# Shaping a nanobody against a Bacillales flavoprotein

The target is a flavoprotein from Bacillales, or possibly one domain of it. The site spans a helix, several strands and their neighboring loops, mixing hydrophobic and charged side chains.

Target sequence: MISKDYKAREISAGELVDFGYKESITGWEQGFNFAKEEGNKWDLNEVSIIPLREDEIMAILSATLVIDGKKLDNVSLFFQTFKKQEKNDWKLIRSYIETGVPKENINKIQFK

Starting nanobody: EVQLVESGGGLVQAGGSLRLSCVASGIILGRNIVAWYRQPPGNERDWVATIYGNSTVDADSVKGRFTVSRDNAKNTLYLQMNSLEPEDTATYYCWDYSNRIWGQGTLVTVSS

Here is the predicted structure of the unmutated complex.
């Protein structure tokens, strides 16, 4: 679930784009429509889960498209902040997104 | 009103080149998953290539011969087709996953 107060910042080819809830819904719709076609899927990988504070966590994910077994050669890294709601429901409240990351760089991520 | 309009098709000799354009109006293509498809005479539509952000992926049948690009200032998607073969004869369409719309198509005929 995405919060109505959701805010995102995306970096694409050195250009910064800020967007909110409405744009995020459109982005999820295109992702869903893409995945409905035979042979299409998202390659999503959890990189890390970081507790930020009592009711907020950050999930770091890599994502790319797969078409008939072929992956795009670059991935997007999503830094997704989720806030805990009542009944242990979680809503996405904030994202930072790095696009165009060479997929081999994901293997170089280090946590100390 | 949202539209995609393809152009640049025509008759070309085998080994030749063409550049197709897909001009969008009523939407902004730059953050969308957008694809080229083609429909050979008497056959179903086949996937050709997809662009998402700055990343592309091509079908094996066109690998190394076709290049997808985008000019965001002109809200236009391109398909550069080189080393054309008679099997490339088809009506070529662009598709936007966000708005789930097709263009009208542009016919490419490759003669031997």
């Amino acid at each position: 679930m995405i919060s109505k107060d959701y805010k995102a910042r995306e970096i694409s080819a050195g250009e910064l784009v800020d967007f909110g809830y409405k744009e995020s819904i459109t982005g999820w719709e295109q992702g869903f429509n893409f995945a409905k076609e035979e042979g299409n899927k998202w390659d999503l990988n959890e990189v890390s889960i970081i507790p930020l504070r009592e009711d907020e966590i950050m999930a770091i994910l890599s994502a790319t498209l797969v078409i008939d077994g072929k992956k795009l050669d670059n991935v997007s890294l999503f830094f997704q902040t989720f806030k805990k709601q009542e009944k242990n429901d979680w809503k996405l409240i904030r994202s930072y997104i790095e696009t165009g990351v060479p997929k081999e760089n994901i293997n170089k991520i280090q946590f100390k | 009103e949202v539209q995609l309009v393809e152009s640049g098709g025509g008759l070309v000799q085998a080994g030749g080149s063409l550049r197709l354009s897909c001009v969008a109006s009523g939407i902004i293509l730059g953050r969308n998953i957008v694809a080229w498809y083609r429909q050979p005479p008497g056959n179903e539509r086949d996937w050709v290539a997809t662009i998402y952000g700055n990343s592309t992926v091509d079908a094996d049948s066109v690998k190394g011969r076709f290049t997808v690009s985008r000019d965001n200032a002109k809200n236009t998607l391109y398909l550069q087709m080189n080393s054309l073969e008679p099997e490339d004869t088809a009506t070529y369409y662009c598709w936007d996953y966000s708005n789930r719309i097709w263009g009208q198509g542009t016919l490419v005929t490759v003669s031997s």

Numbering runs sequentially along each chain, not by an antibody scheme. All structures and outcomes here are computed and may not reflect real binding. Each variant is built on, and compared with, the template: the best design so far.

## 1. I28R and Y97D

The binder's Ile28, in CDR1, has no steady contact. Its Tyr97, in CDR3, packs on target Phe34 and hydrogen bonds to Asn40 and, through a backbone interaction, Asn33.

The pair is predicted to be unfavorable. No reliable pose emerges, and neither replacement can be blamed individually.

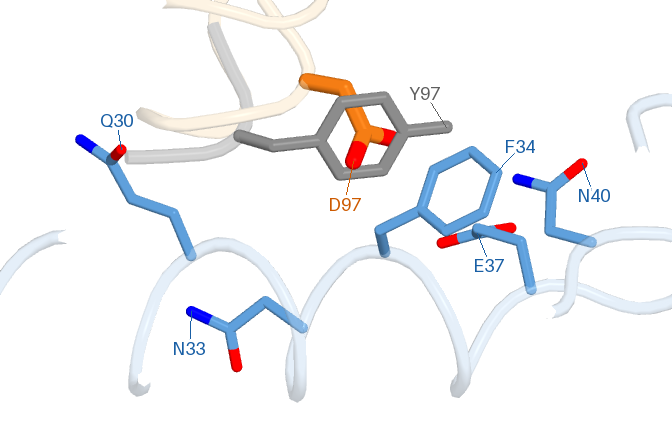
Y97D near target Asn33, Phe34 and Asn40, with the old side chain gray, the new one orange and target residues blue. In every panel, a dashed line is a polar contact in that particular model; the text follows the consensus of the predictions, so the two can differ.

## 2. S98N

Ser98, in CDR3, only grazes target Thr26, Gln30 and Asn33.

The S98N variant shows reduced predicted binding. Its placement is uncertain, leaving no contacts to explain why.

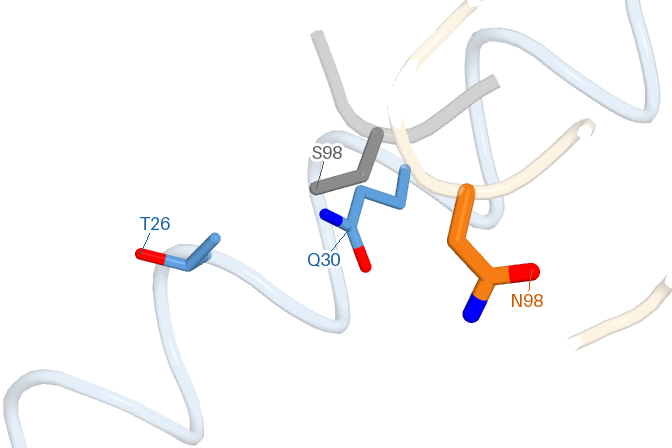
S98N beside target Thr26 and Gln30.

## 3. I33V and S98D

Ile33, in CDR1, packs on target Gln30, Phe34, Trp42 and Leu65, with a backbone hydrogen bond to Gln30. Ser98 sits at the edge of contact.

The computed outcome is a loss, with no dependable pose. Valine may underfill the hydrophobic patch, though the new charge could also matter.

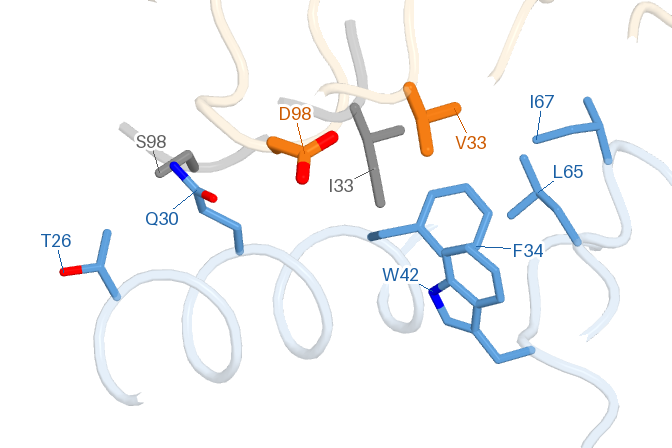
I33V and S98D near target Gln30, Phe34, Trp42 and Leu65.

## 4. T50F and Y97R

Thr50, in CDR2, rests on target Ile67, while Tyr97 lies against target Phe34.

The prediction is unfavorable, and the binder finds no convincing position. Crowding by phenylalanine and loss of the tyrosine ring are both possible causes.

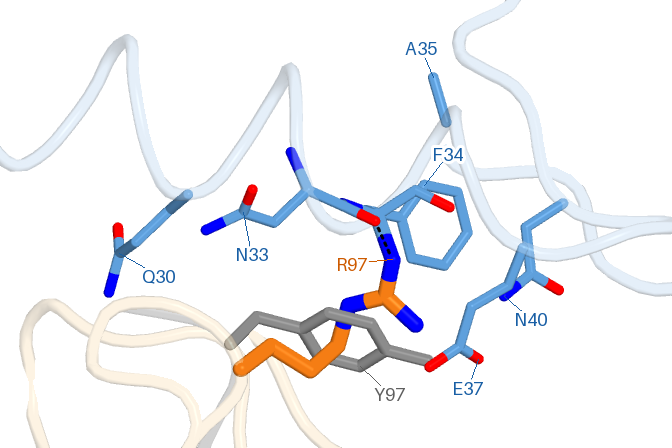
Y97R near target Asn33, Phe34 and Glu37.

## 5. I33V and Y52F

Ile33 and CDR2's Tyr52 both pack on target Trp42 and Leu65.

This variant shows weaker predicted binding and no trustworthy pose. Removing just a methyl group and a hydroxyl costs something, perhaps because this patch demands a close fit.

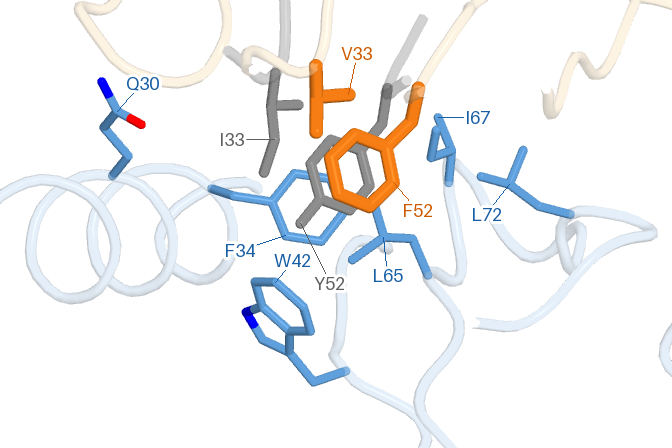
I33V and Y52F by target Phe34, Trp42 and Leu65.

## 6. R31Y and Y97V

Arg31, in CDR1, forms a salt bridge with target Glu10, packs on Phe19 and has a backbone hydrogen bond to Gln30. Tyr97 covers target Phe34.

The expected result is a loss of engagement, with the pose unresolved. Tyrosine cannot keep the salt bridge, but valine's share is unknown.

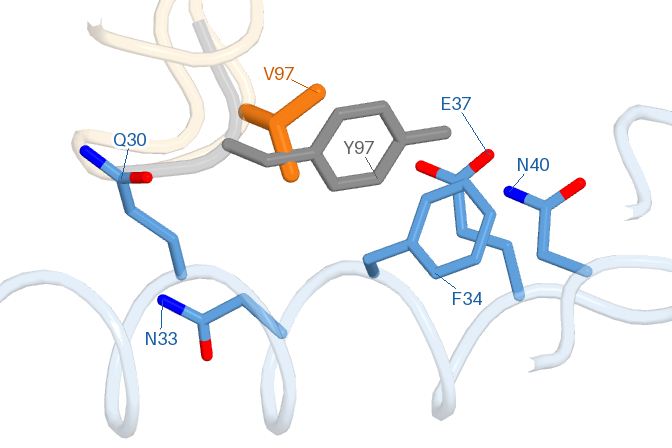
Y97V near target Asn33, Phe34 and Asn40.

## 7. Y97R

Tyr97, with its contacts to target Asn33, Phe34 and Asn40, is now replaced alone.

Y97R is computed to be unfavorable, again without a settled pose. Arginine seems a poor fit here, and could by itself account for variant 4.

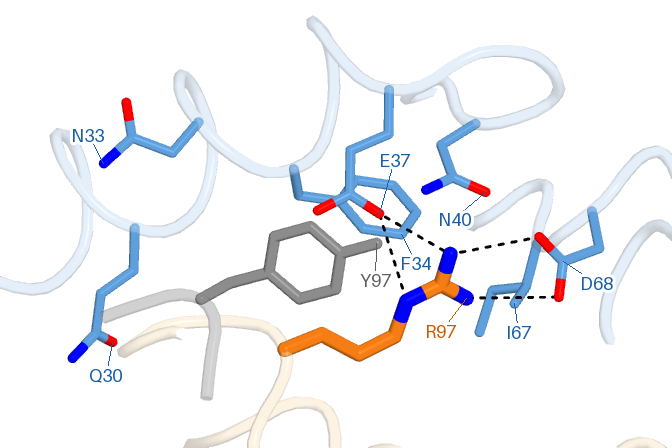
Y97R among target Asn33, Phe34, Glu37 and Asn40.

## 8. G30V and G53V

Neither Gly30 in CDR1 nor Gly53 in CDR2 touches the target consistently.

The variant shows improved predicted binding and becomes the template. Val30 packs on target Ser12, and Val53 on target Thr99 and Gly100. Binder residues Arg31, Trp47 and Tyr52 pick up target Val17, Asp68 and Leu72, respectively, although Arg31 and Ile33 release target Gln30. The valines probably fill empty space and may stiffen their loops; their contributions cannot be separated.

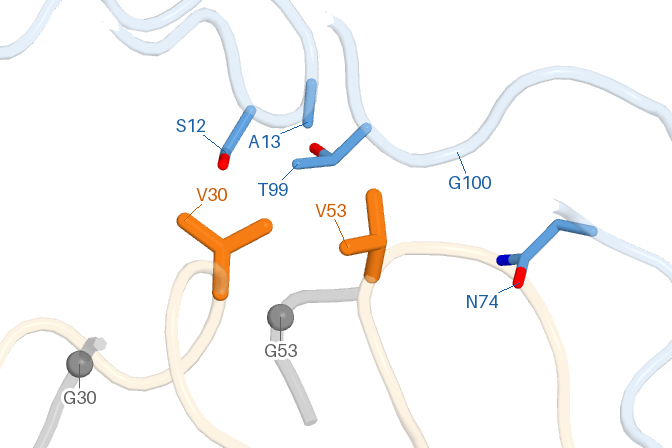
G53V and G30V near target Ser12, Thr99 and Gly100.

## 9. D58E

Asp58, in CDR2, has a backbone hydrogen bond with target Lys70.

The modelled outcome is a loss. Glu58 keeps that bond, but framework Trp47 leaves target Lys70. The binder's Ser55 trades its bond to the target Asp73 backbone and its packing on Asn74 for a hydrogen bond to Asn74. The longer side chain may unsettle its neighbors.

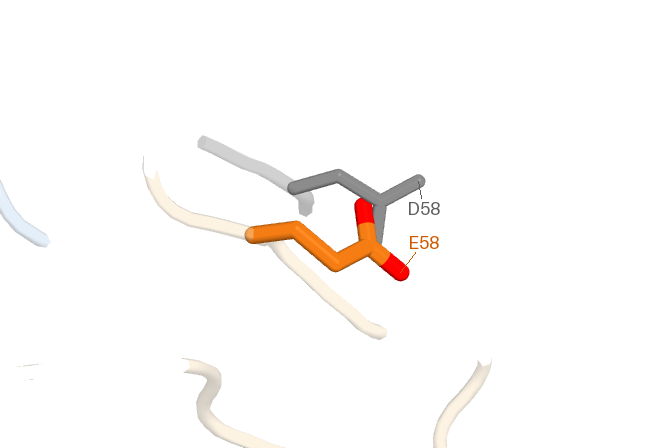
D58E, with no target residue close enough to draw.

## 10. R31K and T50D

Arg31 pairs with target Glu10 and packs on Val17, while Thr50 touches target Ile67.

Together, the replacements are predicted to be unfavorable. Lys31 merely brushes the target. Asp50 still meets Ile67, and binder Ile33 gains it, but binder Trp47 and Val57 lose it. CDR3's Arg100 also approaches the like-charged target Lys36. A carboxylate against a hydrophobic side chain is a plausible liability.

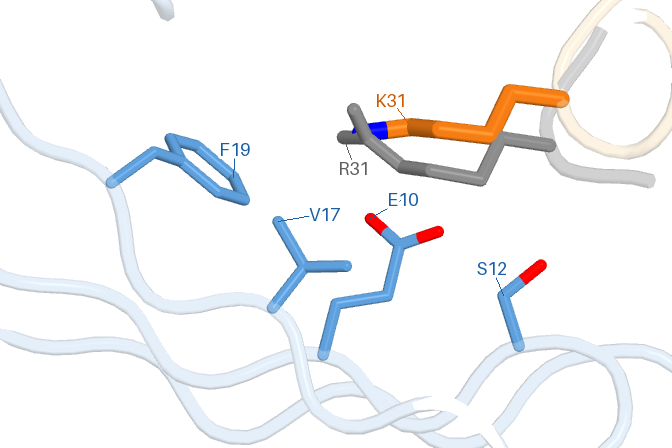
R31K near target Glu10, Ser12 and Val17.

## 11. R31K and N99Q

Arg31 holds target Glu10 and Val17, and CDR3's Asn99 hydrogen bonds to target Gln30.

The variant shows reduced binding in the prediction. Lys31 keeps the salt bridge this time, so lysine can reach. Gln99 has no steady contact, however, and binder Tyr52 and Val53 lose target Asn74 and Gly100, respectively. These losses may outweigh CDR1's renewed contacts with target Gln30.

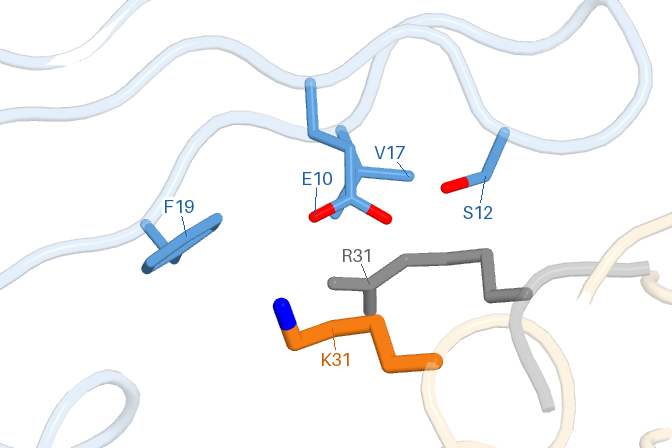
R31K beside target Glu10, Val17 and Phe19.

## 12. I33V and Y52E

Ile33 packs on target Phe34, Trp42 and Leu65. Tyr52 covers target Trp42, Leu65 and Leu72, with a backbone hydrogen bond to Asn74.

The predicted outcome is a large loss, with no credible pose. Putting a charge into this hydrophobic cluster is probably costly, and the smaller valine may add to the damage.

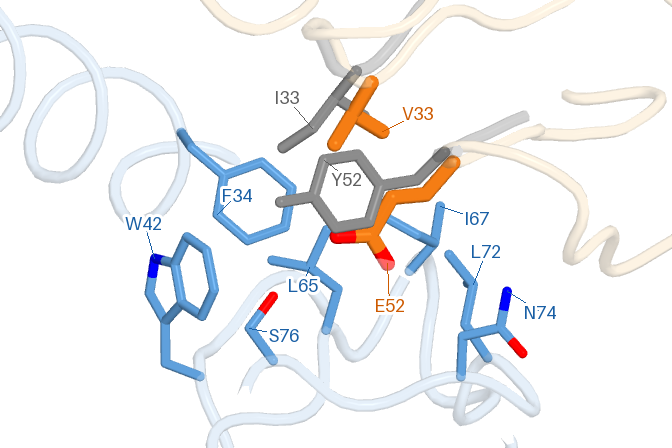
Y52E and I33V near target Phe34, Trp42, Leu65 and Leu72.

## 13. S98N

In the current template, Ser98 packs on target Gln30 and shares a backbone hydrogen bond with it.

S98N is predicted to be favorable and is carried forward. Asn98 keeps the bond, and no new contact explains the gain. The same replacement failed in variant 2, so the two valines may have positioned the binder to accommodate it.

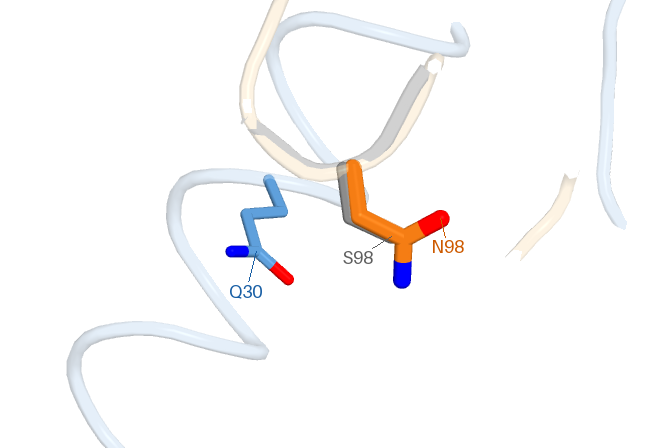
S98N beside target Gln30.

## 14. S55T

Ser55, in CDR2, packs on target Leu72 and Asn74 and hydrogen bonds to both the side chain and backbone of Asp73.

The S55T variant shows lower computed binding. Thr55 adds packing on Asp73 but swaps those bonds for one to Asn74. Its methyl group may turn the hydroxyl away from better partners.

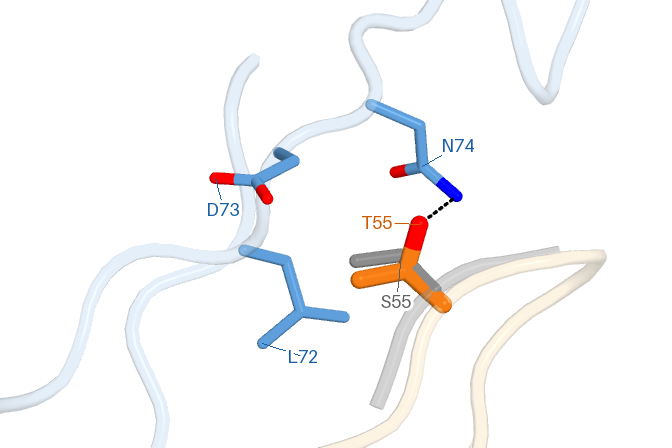
S55T against target Leu72, Asp73 and Asn74.

## 15. V30S

The binder's Val30 packs on target Ser12 and Glu15.

The expected outcome is a loss. Ser30 hardly reaches Ser12, and binder Asp58 loses its bond to target Lys70. Valine's nonpolar bulk appears useful here.

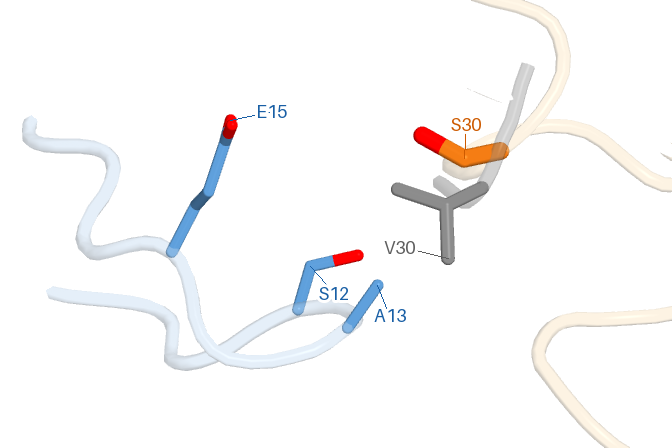
V30S near target Ser12, Ala13 and Glu15.

## 16. I28Y and Y97D

Ile28 just skims target Val17, while Tyr97 now packs on target Phe34 and Ile67.

The pair has essentially no predicted effect, so the template stays. Tyr28 finds no steady partner, and Asp97 keeps only Phe34. Binder Val30, Asp58 and Arg100 lose target Ser12, Lys70 and Glu37, respectively. The contacts do not explain why this costs so little, but the ring at position 97 seems dispensable here.

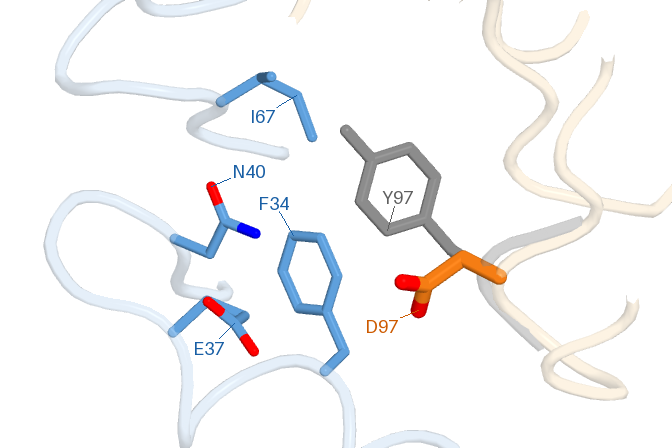
Y97D near target Phe34, Glu37 and Ile67.

## 17. I28R and Y97D

Again, Ile28 starts at the fringe of target Val17, and Tyr97 against target Phe34 and Ile67.

The variant shows improved predicted binding and becomes the template. Arg28 forms a salt bridge with target Glu15, and Asp97 packs on Phe34, although binder Asp58 loses its bond to target Lys70. Only position 28 differs from variant 16, so arginine accounts for that difference, probably through the charge pair. These same replacements failed in variant 1, which shows how much the template matters.

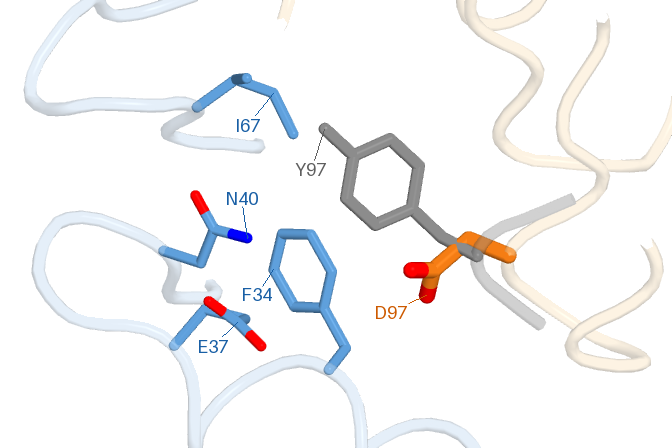
Y97D beside target Phe34, Glu37 and Asn40.

## What this target wants

The best design carries I28R, G30V, G53V, Y97D and S98N. It is predicted to bind far better than the start, with a confidently modelled interface.

Final nanobody: EVQLVESGGGLVQAGGSLRLSCVASGIRLVRNIVAWYRQPPGNERDWVATIYVNSTVDADSVKGRFTVSRDNAKNTLYLQMNSLEPEDTATYYCWDDNNRIWGQGTLVTVSS

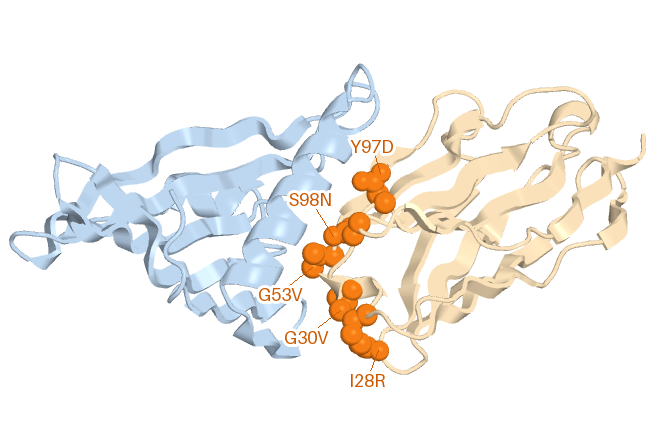
The final complex, with the target pale blue, the binder pale orange and side chains that differ from the start as orange spheres.

The predictions favor a hydrophobic center. Binder Ile33 and Tyr52 together cover target Phe34, Trp42, Leu65 and Leu72, while binder Trp47, Thr50 and Val57 surround target Ile67. Valines at binder positions 30 and 53 extend the packing to target Ser12 and Gly100.

Around that center, they favor matched charges: binder Arg28 with target Glu15, Arg31 with Glu10, and Asp60 with Lys70. Small polar side chains complete the rim, with binder Asn54 bonding to target Asn74, Ser55 to Asp73, and Asn98 to Gln30.

The predictions argue against lengthening binder Asp58, branching Ser55, shrinking Val30 or placing arginine at position 97. Variants with valine at 33 or acids at 50 or 52 also fare worse, though always alongside another replacement. Both Asn98 and the Arg28 and Asp97 pair are favored only in templates that already carry the two valines.